The target is phosphopantetheine adenylyltransferase from Acidovorax ebreus.

Target sequence: MAHVLAVYPGTFDPITLGHEDLVRRAARLFDRVIVAVAIAHHKKTLFSLDERMEMARQALADCPQVQVESFEGLVTEFTAARGGTAMVRGLRSGTDFDYEFQLAGMNRALVPGVETVFLTPASQYQFISSTLVREIGTLGGDVAQFVSPGVHERLLHKLGRTAAA

Starting nanobody, numbered sequentially: QVQLQESGGGLVQPGGSLRLSCAASGFTVRNYAMSWVRQAPGEGREWVSTITGGAGFTYYADSVEGRFTIARDNVKNTLYLLMDSLKSDDTAVYYCARYDDDDLYDDASYWGQGTQVTVSS

In silico complex, binder last:
Amino acid sequence: MAHVLAVYPGTFDPITLGHEDLVRRAARLFDRVIVAVAIAHHKKTLFSLDERMEMARQALADCPQVQVESFEGLVTEFTAARGGTAMVRGLRSGTDFDYEFQLAGMNRALVPGVETVFLTPASQYQFISSTLVREIGTLGGDVAQFVSPGVHERLLHKLGRTAAA
Amino acid sequence: QVQLQESGGGLVQPGGSLRLSCAASGFTVRNYAMSWVRQAPGEGREWVSTITGGAGFTYYADSVEGRFTIARDNVKNTLYLLMDSLKSDDTAVYYCARYDDDDLYDDASYWGQGTQVTVSS
């Protein structure tokens, strides 16, 4: 009886409905899914690591196959260290594919026991990104359609906005 | 390299119409979420509309819904904002924007230089 552990890595600043859709799809294919939240030393995030992890846990609380962990360093090594054999990535555009295709080849060379699996979200969630959410939200736009209600509330609070803006 | 250039702004009377264009180079517009954002004099920037990549779902701020239409022309690689029933409150510089999302590495947004829309009687 094989138990396949998959890792879905990202910054999740914040987690979006697109991310949630991909995690739920991965949970249908794999026995366990770790949502691996990057510490992201190389960029300034809107939310702290603890905030990003809490939002992901809340958004996916109804998924018993899902756990949330933080990581730093190489995601392939994180995956292997947990006994994982699959790393899930979302595909949203042709530019994403070219970059992700090259990265998958490099990752296989580094850790041959970990394969990259590409999934696409449902069409209504395609091309929704944390960047879109942060930028539109900062500009006063309505992002309720792109994030779960709990994430939306936290985003408005972080930006100093009210829900009825 | 990614470039966005807006055009089509101008002076129009209340109730009038304009079509803004955003010519894109260095990428294919269909592959990205793109937005229109405006900035009135002395105000912060305000989100107007977004079209998603792929299937092209559209979203609008409450203030413009029913009056504005976001569209793209994949052959000309151009984003449009069709503005009808213009009001004085719509006076602003209008920018188009493209948003990247690289969950592990780079997050980027790209902006044009803007085009002025003035609605006055």

All structures are computed, and every statement about binding rests on a prediction of the interface rather than a measurement.

## Variant 1

Ala33→Ser, in the binder's CDR1, improves predicted binding. Alanine only grazes target Phe127 and Leu132, whereas serine hydrogen-bonds to the Phe127 backbone and rests against Leu132. The hydroxyl probably helps by adding a polar contact with little bulk. This variant becomes the incumbent, the best design so far.

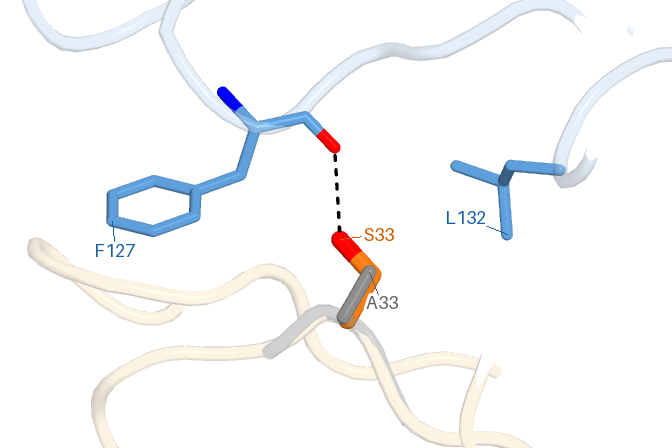
Ala33→Ser, with the old side chain gray, the new one orange, and target Phe127 and Leu132 blue. Only one of the repeated predictions is pictured each time, with dashes for its possible hydrogen bonds; the text counts only contacts that most of the models share.

## Variant 2

With Asn31→Asp in CDR1, predicted binding is reduced, and the incumbent stands. Asparagine brushes target Ser93, Thr95 and Phe127, while the charged aspartate finds no consistent partner. Such marginal contacts explain little of the decline.

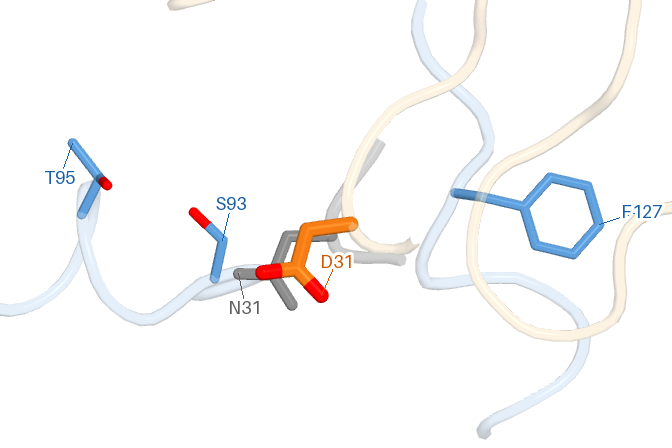
Asn31→Asp beside target Ser93, Thr95 and Phe127.

## Variant 3

The modelled interface deteriorates with Tyr105→Val in CDR3, so tyrosine stays. Its ring lies against target Leu103; valine merely skims target Lys43 and Tyr99. Binder Leu104 also loses its packing with target Pro9, Gly10 and Phe71, suggesting that the ring helps seat its neighbor.

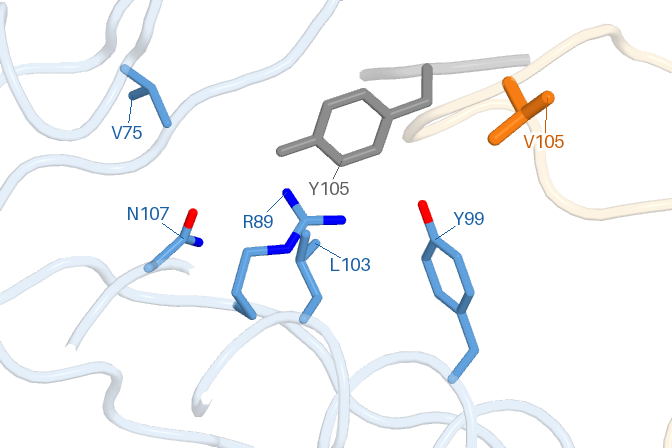
Tyr105→Val among target Val75, Arg89, Tyr99, Leu103 and Asn107.

## Variant 4

Tyr32→Asp/Gly53→Met/Asp100→Asn, spanning all three CDRs, greatly reduces predicted binding and is discarded. In the incumbent, Tyr32 and Gly53 lightly touch target Phe127, and the Asp100 backbone hydrogen-bonds to target Thr131. The variant cannot be placed reliably on the target, and no single mutation can be blamed.

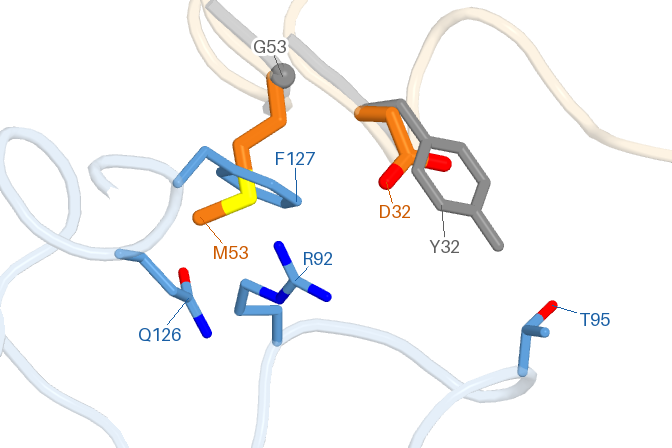
Gly53→Met and Tyr32→Asp laid onto the incumbent's pose, near target Arg92, Thr95, Gln126 and Phe127.

## Variant 5

Met34→Thr in CDR1 leaves predicted binding essentially unchanged. Neither residue maintains contact with the target, which fits the neutral result. The incumbent keeps methionine.

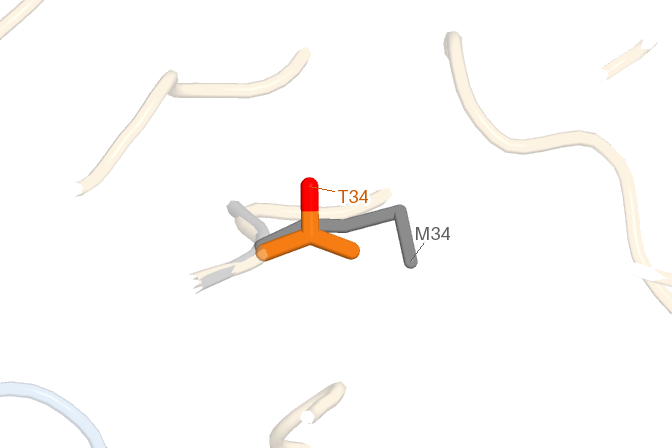
Met34→Thr, with no target residue close enough to draw.

## Variant 6

Asp103→His in CDR3 reduces predicted binding and is dropped. Aspartate hydrogen-bonds with target Thr11, His19 and the Phe12 backbone. Histidine instead bonds to target Lys43 and Asp96 and leans on target Tyr99. These new contacts apparently do not make up for the network formed by the compact acidic residue.

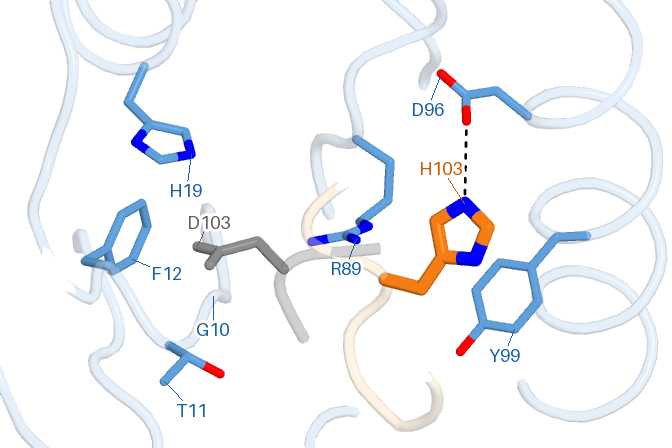
Asp103→His with target Thr11, Phe12, His19, Asp96 and Tyr99.

## Variant 7

With Asp103→Tyr, the modelled interface deteriorates severely, and aspartate is retained. No dependable bound arrangement emerges. A bulky, neutral ring is probably ill suited to reproducing aspartate's hydrogen bonds around target Thr11 and His19.

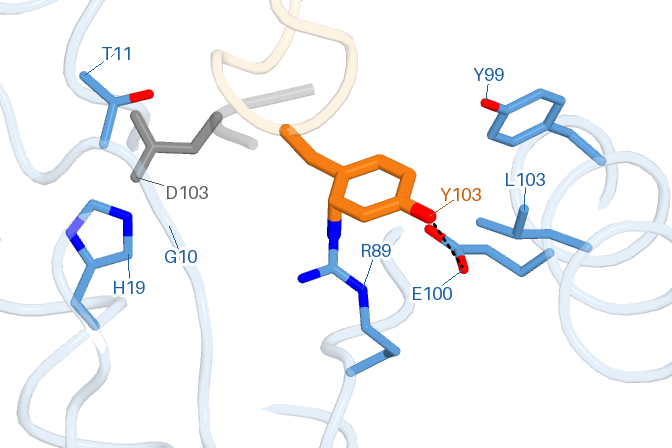
Asp103→Tyr with target Gly10, Thr11, His19, Arg89 and Tyr99.

## Variant 8

Gly53→Lys/Tyr59→Ile/Asp102→Glu sharply reduces predicted binding, leaving the incumbent in place. Before mutation, CDR2 Gly53 grazes target Phe127, CDR2 Tyr59 rests on target Gln145 and Phe146, and CDR3 Asp102 forms a salt bridge with target Arg89. Afterwards the binder's placement is uncertain. Added bulk at 53 or a longer acid at 102 could be responsible, but the effects are not separated.

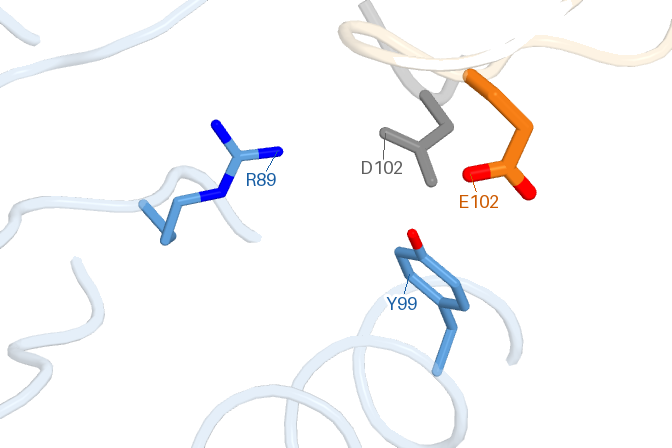
Asp102→Glu beside target Arg89 and Tyr99.

## Variant 9

Asn31→Asp/Asp106→Tyr/Ala108→Lys improves the modelled interface, and all three mutations enter the incumbent. Asp31 replaces asparagine's glancing contacts with a backbone-to-backbone hydrogen bond to target Gly94. In CDR3, Tyr106 packs against target Tyr99, where aspartate had no stable partner, while Lys108, like alanine, scarcely reaches target Thr131.

Nearby, binder Asp101 gains hydrogen bonds to target Thr131 but loses its salt bridge to target Arg92, and binder Asp107 gives up its own bond to Thr131. This variant alone cannot apportion the credit.

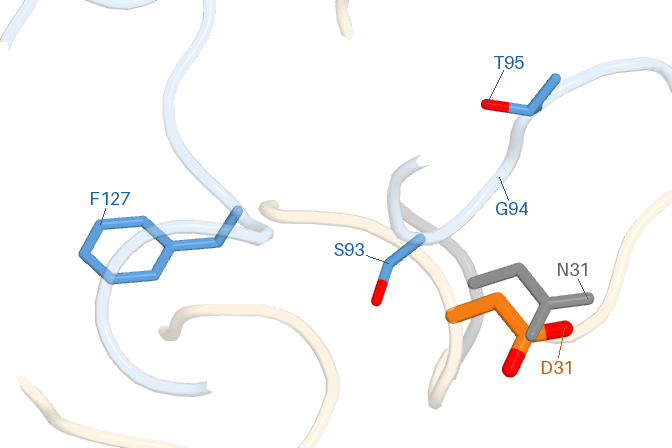
Asn31→Asp beside target Ser93, Gly94, Thr95 and Phe127.

## Variant 10

After Ser33→Tyr, predicted binding is greatly reduced, so serine remains. Serine fits against target Leu132 while bonding to the backbone of target Phe127; tyrosine yields no trustworthy pose. The site probably lacks room for a ring.

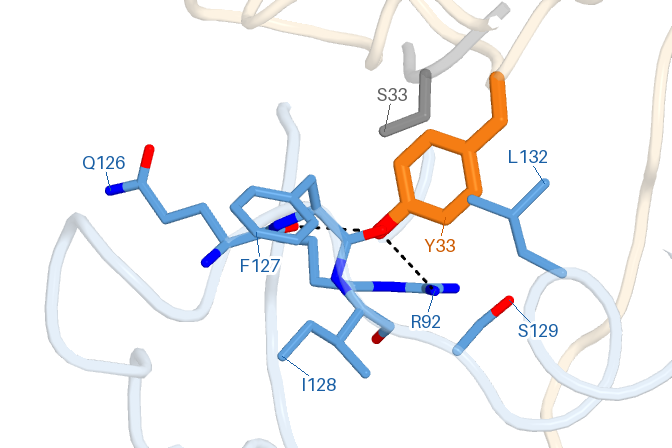
Ser33→Tyr among target Arg92, Gln126, Phe127, Ile128, Ser129 and Leu132.

## Variant 11

Met34→Thr, now on the updated incumbent, again leaves predicted binding about the same and is not adopted. Neither side chain engages the target. Binder Asp101 trades packing against target Ser129 for a salt bridge with target Arg92, without evident net benefit.

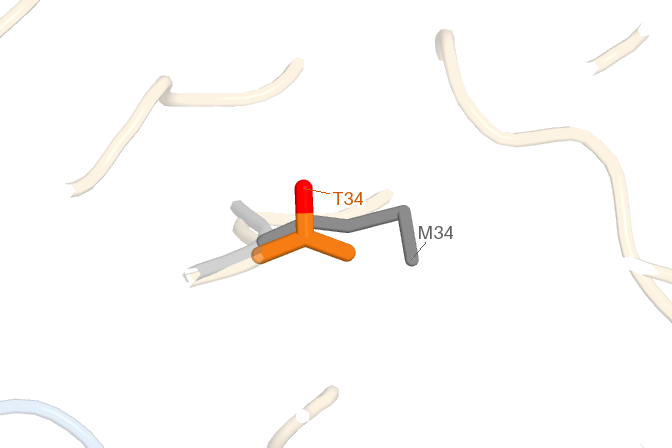
Met34→Thr, with no target residue within drawing range.

## Variant 12

The reversion Tyr106→Asp reduces predicted binding. Packing against target Tyr99 disappears, and binder Asp101 and Asp102 lose backbone hydrogen bonds to target Arg92 and Arg89, although Asp101 regains its salt bridge. This isolates a contribution from Tyr106, which is kept; its ring may both cover target surface and steady CDR3.

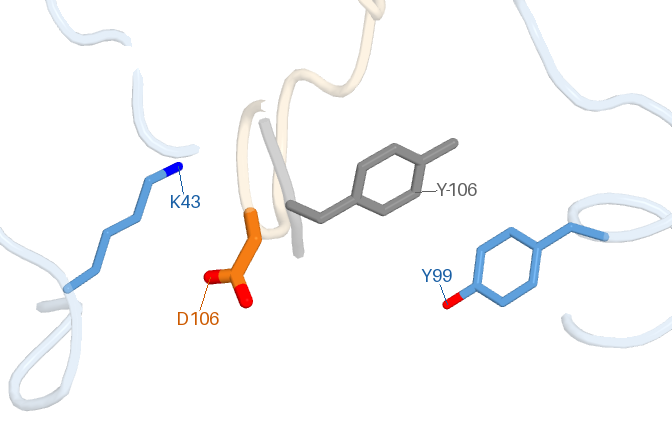
Tyr106→Asp near target Lys43 and Tyr99.

## Variant 13

Ser33→Leu makes the modelled interface deteriorate drastically and is rejected. Serine's contacts with target Phe127 and Leu132 give way to an unresolved pose. With alanine tolerated, serine preferred, and leucine and tyrosine both damaging, the position appears to need a small residue, ideally one that can hydrogen-bond.

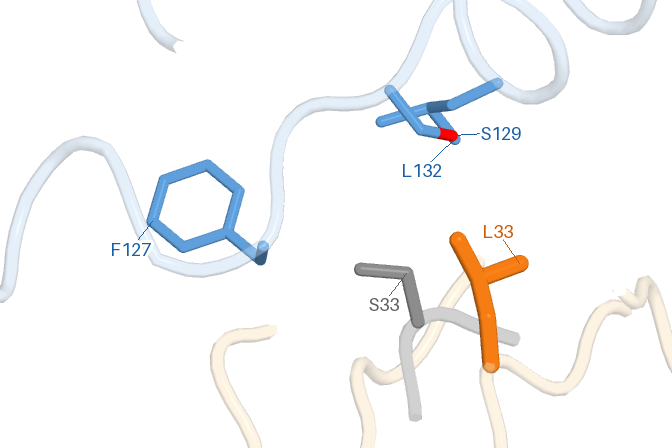
Ser33→Leu beside target Phe127, Ser129 and Leu132.

## Variant 14

Tyr99→Lys, in the binder's CDR3, strongly reduces predicted binding, and the incumbent is retained. Tyrosine lies across target Thr131, Leu132 and Glu135, whereas the lysine variant has no reliable placement. Broad ring packing seems more valuable here than a possible charge pair with Glu135.

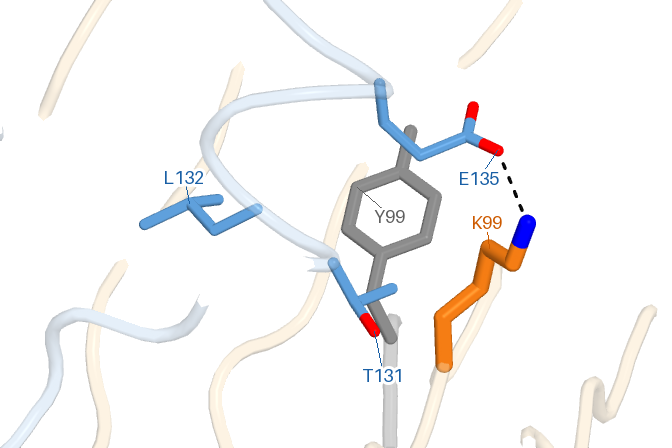
Binder Tyr99→Lys with target Thr131, Leu132 and Glu135.

## Variant 15

With Asp107→Arg in CDR3, predicted binding is greatly reduced, so aspartate stays. It forms salt bridges with target Lys43 and Arg134, while arginine pairs with target Asp96 instead. The bridge between binder Asp102 and target Arg89 is also lost. Reversing the charge beside basic target residues probably unsettles the wider loop.

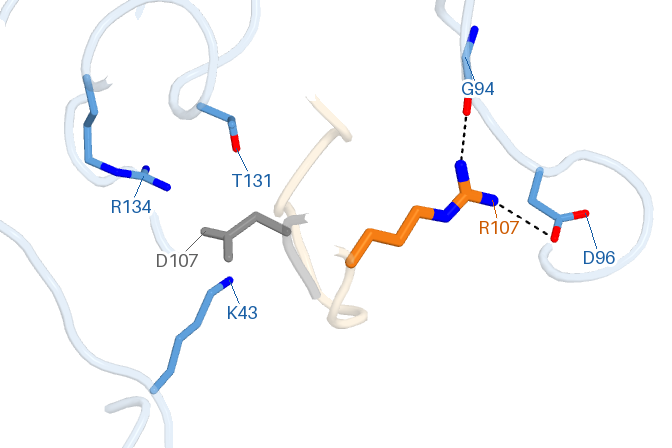
Asp107→Arg among target Lys43, Asp96, Thr131 and Arg134.

## Variant 16

Tyr59→Ile in CDR2 leaves predicted binding effectively unchanged and is not carried forward. Isoleucine loses tyrosine's contact with target Gln145 but still meets target Phe146, so hydrophobic packing may suffice. This suggests that the loss in variant 8 involves its other mutations, although the background differs.

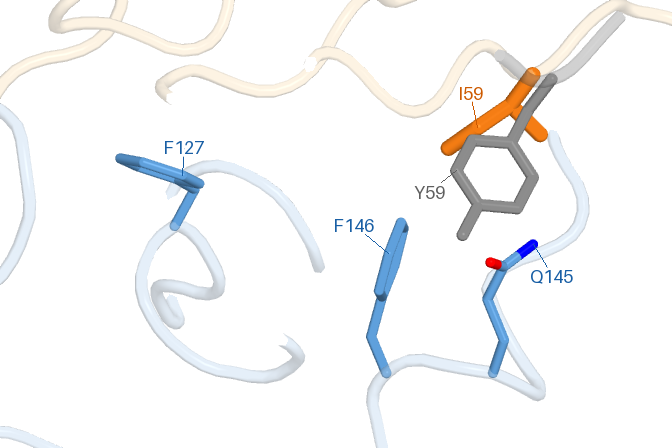
Tyr59→Ile near target Phe127, Gln145 and Phe146.

## Variant 17

The modelled interface deteriorates with Leu104→Arg in CDR3, and leucine is kept. Leucine nestles against target Pro9, Gly10 and Phe71. Arginine lies instead against target Asp96 and Tyr99, forming a salt bridge with the former but approaching the like charge of target Arg92. Lost nonpolar packing and repulsion plausibly outweigh the new bridge.

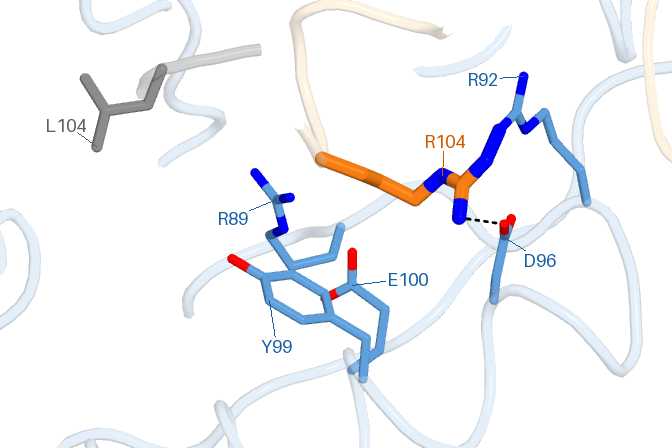
Leu104→Arg, with the old binder laid onto the new pose, among target Arg89, Arg92, Asp96, Tyr99 and Glu100.

## Variant 18

Tyr32→Val in CDR1 improves predicted binding and joins the incumbent. Tyrosine packs against target Gly94 and bonds to its backbone; valine only brushes target Phe127. Binder Asp31 exchanges its bond to Gly94 for packing against target Ser93, and binder Ser109 gains a hydrogen bond to target Glu135. Valine's own contacts do not explain the gain, which may come from the loops settling differently.

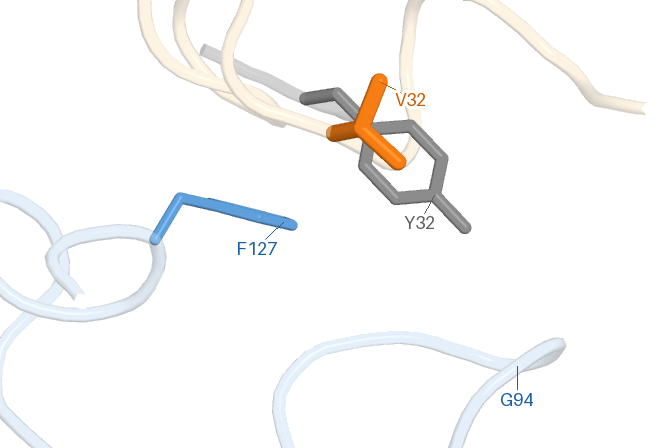
Tyr32→Val beside target Gly94 and Phe127.

## Final design and target preferences

The best design carries Asn31→Asp/Tyr32→Val/Ala33→Ser/Asp106→Tyr/Ala108→Lys. Its predicted binding is greatly improved over the start, and its interface is modelled with confidence.

Final sequence: QVQLQESGGGLVQPGGSLRLSCAASGFTVRDVSMSWVRQAPGEGREWVSTITGGAGFTYYADSVEGRFTIARDNVKNTLYLLMDSLKSDDTAVYYCARYDDDDLYYDKSYWGQGTQVTVSS

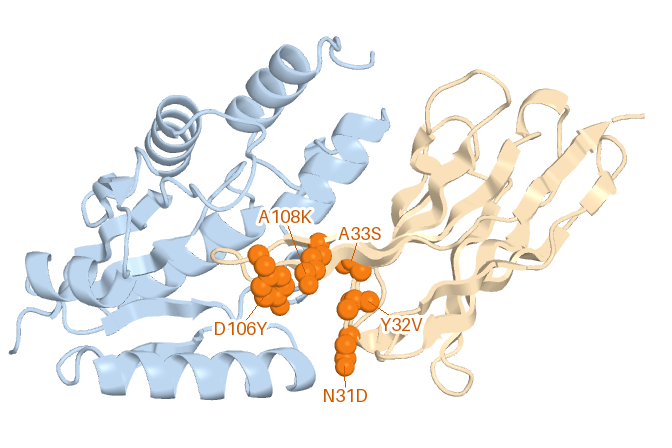
The final complex, with the target pale blue, the binder pale orange and side chains that differ from the start as orange spheres.

The predictions favor a CDR3 that combines acidic and hydrophobic side chains. Binder Asp103 hydrogen-bonds with target Thr11 and His19, and binder Asp107 pairs with target Lys43 and Arg134. Binder Asp101 and Asp102 add polar contacts, though neither is tested alone. The favored packing residues are leucine at 104, against target Pro9, Gly10 and Phe71, and tyrosines at 99, 105 and 106, against target Leu132, Leu103 and Tyr99 respectively.

In CDR1, the models prefer a small hydrogen-bonding serine at 33 and valine over tyrosine at 32. The binder accepts isoleucine at 59 and threonine at 34, while its Asp31 and Lys108 have no demonstrated benefit of their own. Framework Val37 and Trp47, never varied, supply nonpolar contacts around target Leu139. The predictions argue against large residues at binder position 33, rings at 103, valine at 105, aspartate at 106, and positive charge at 99, 104 or 107.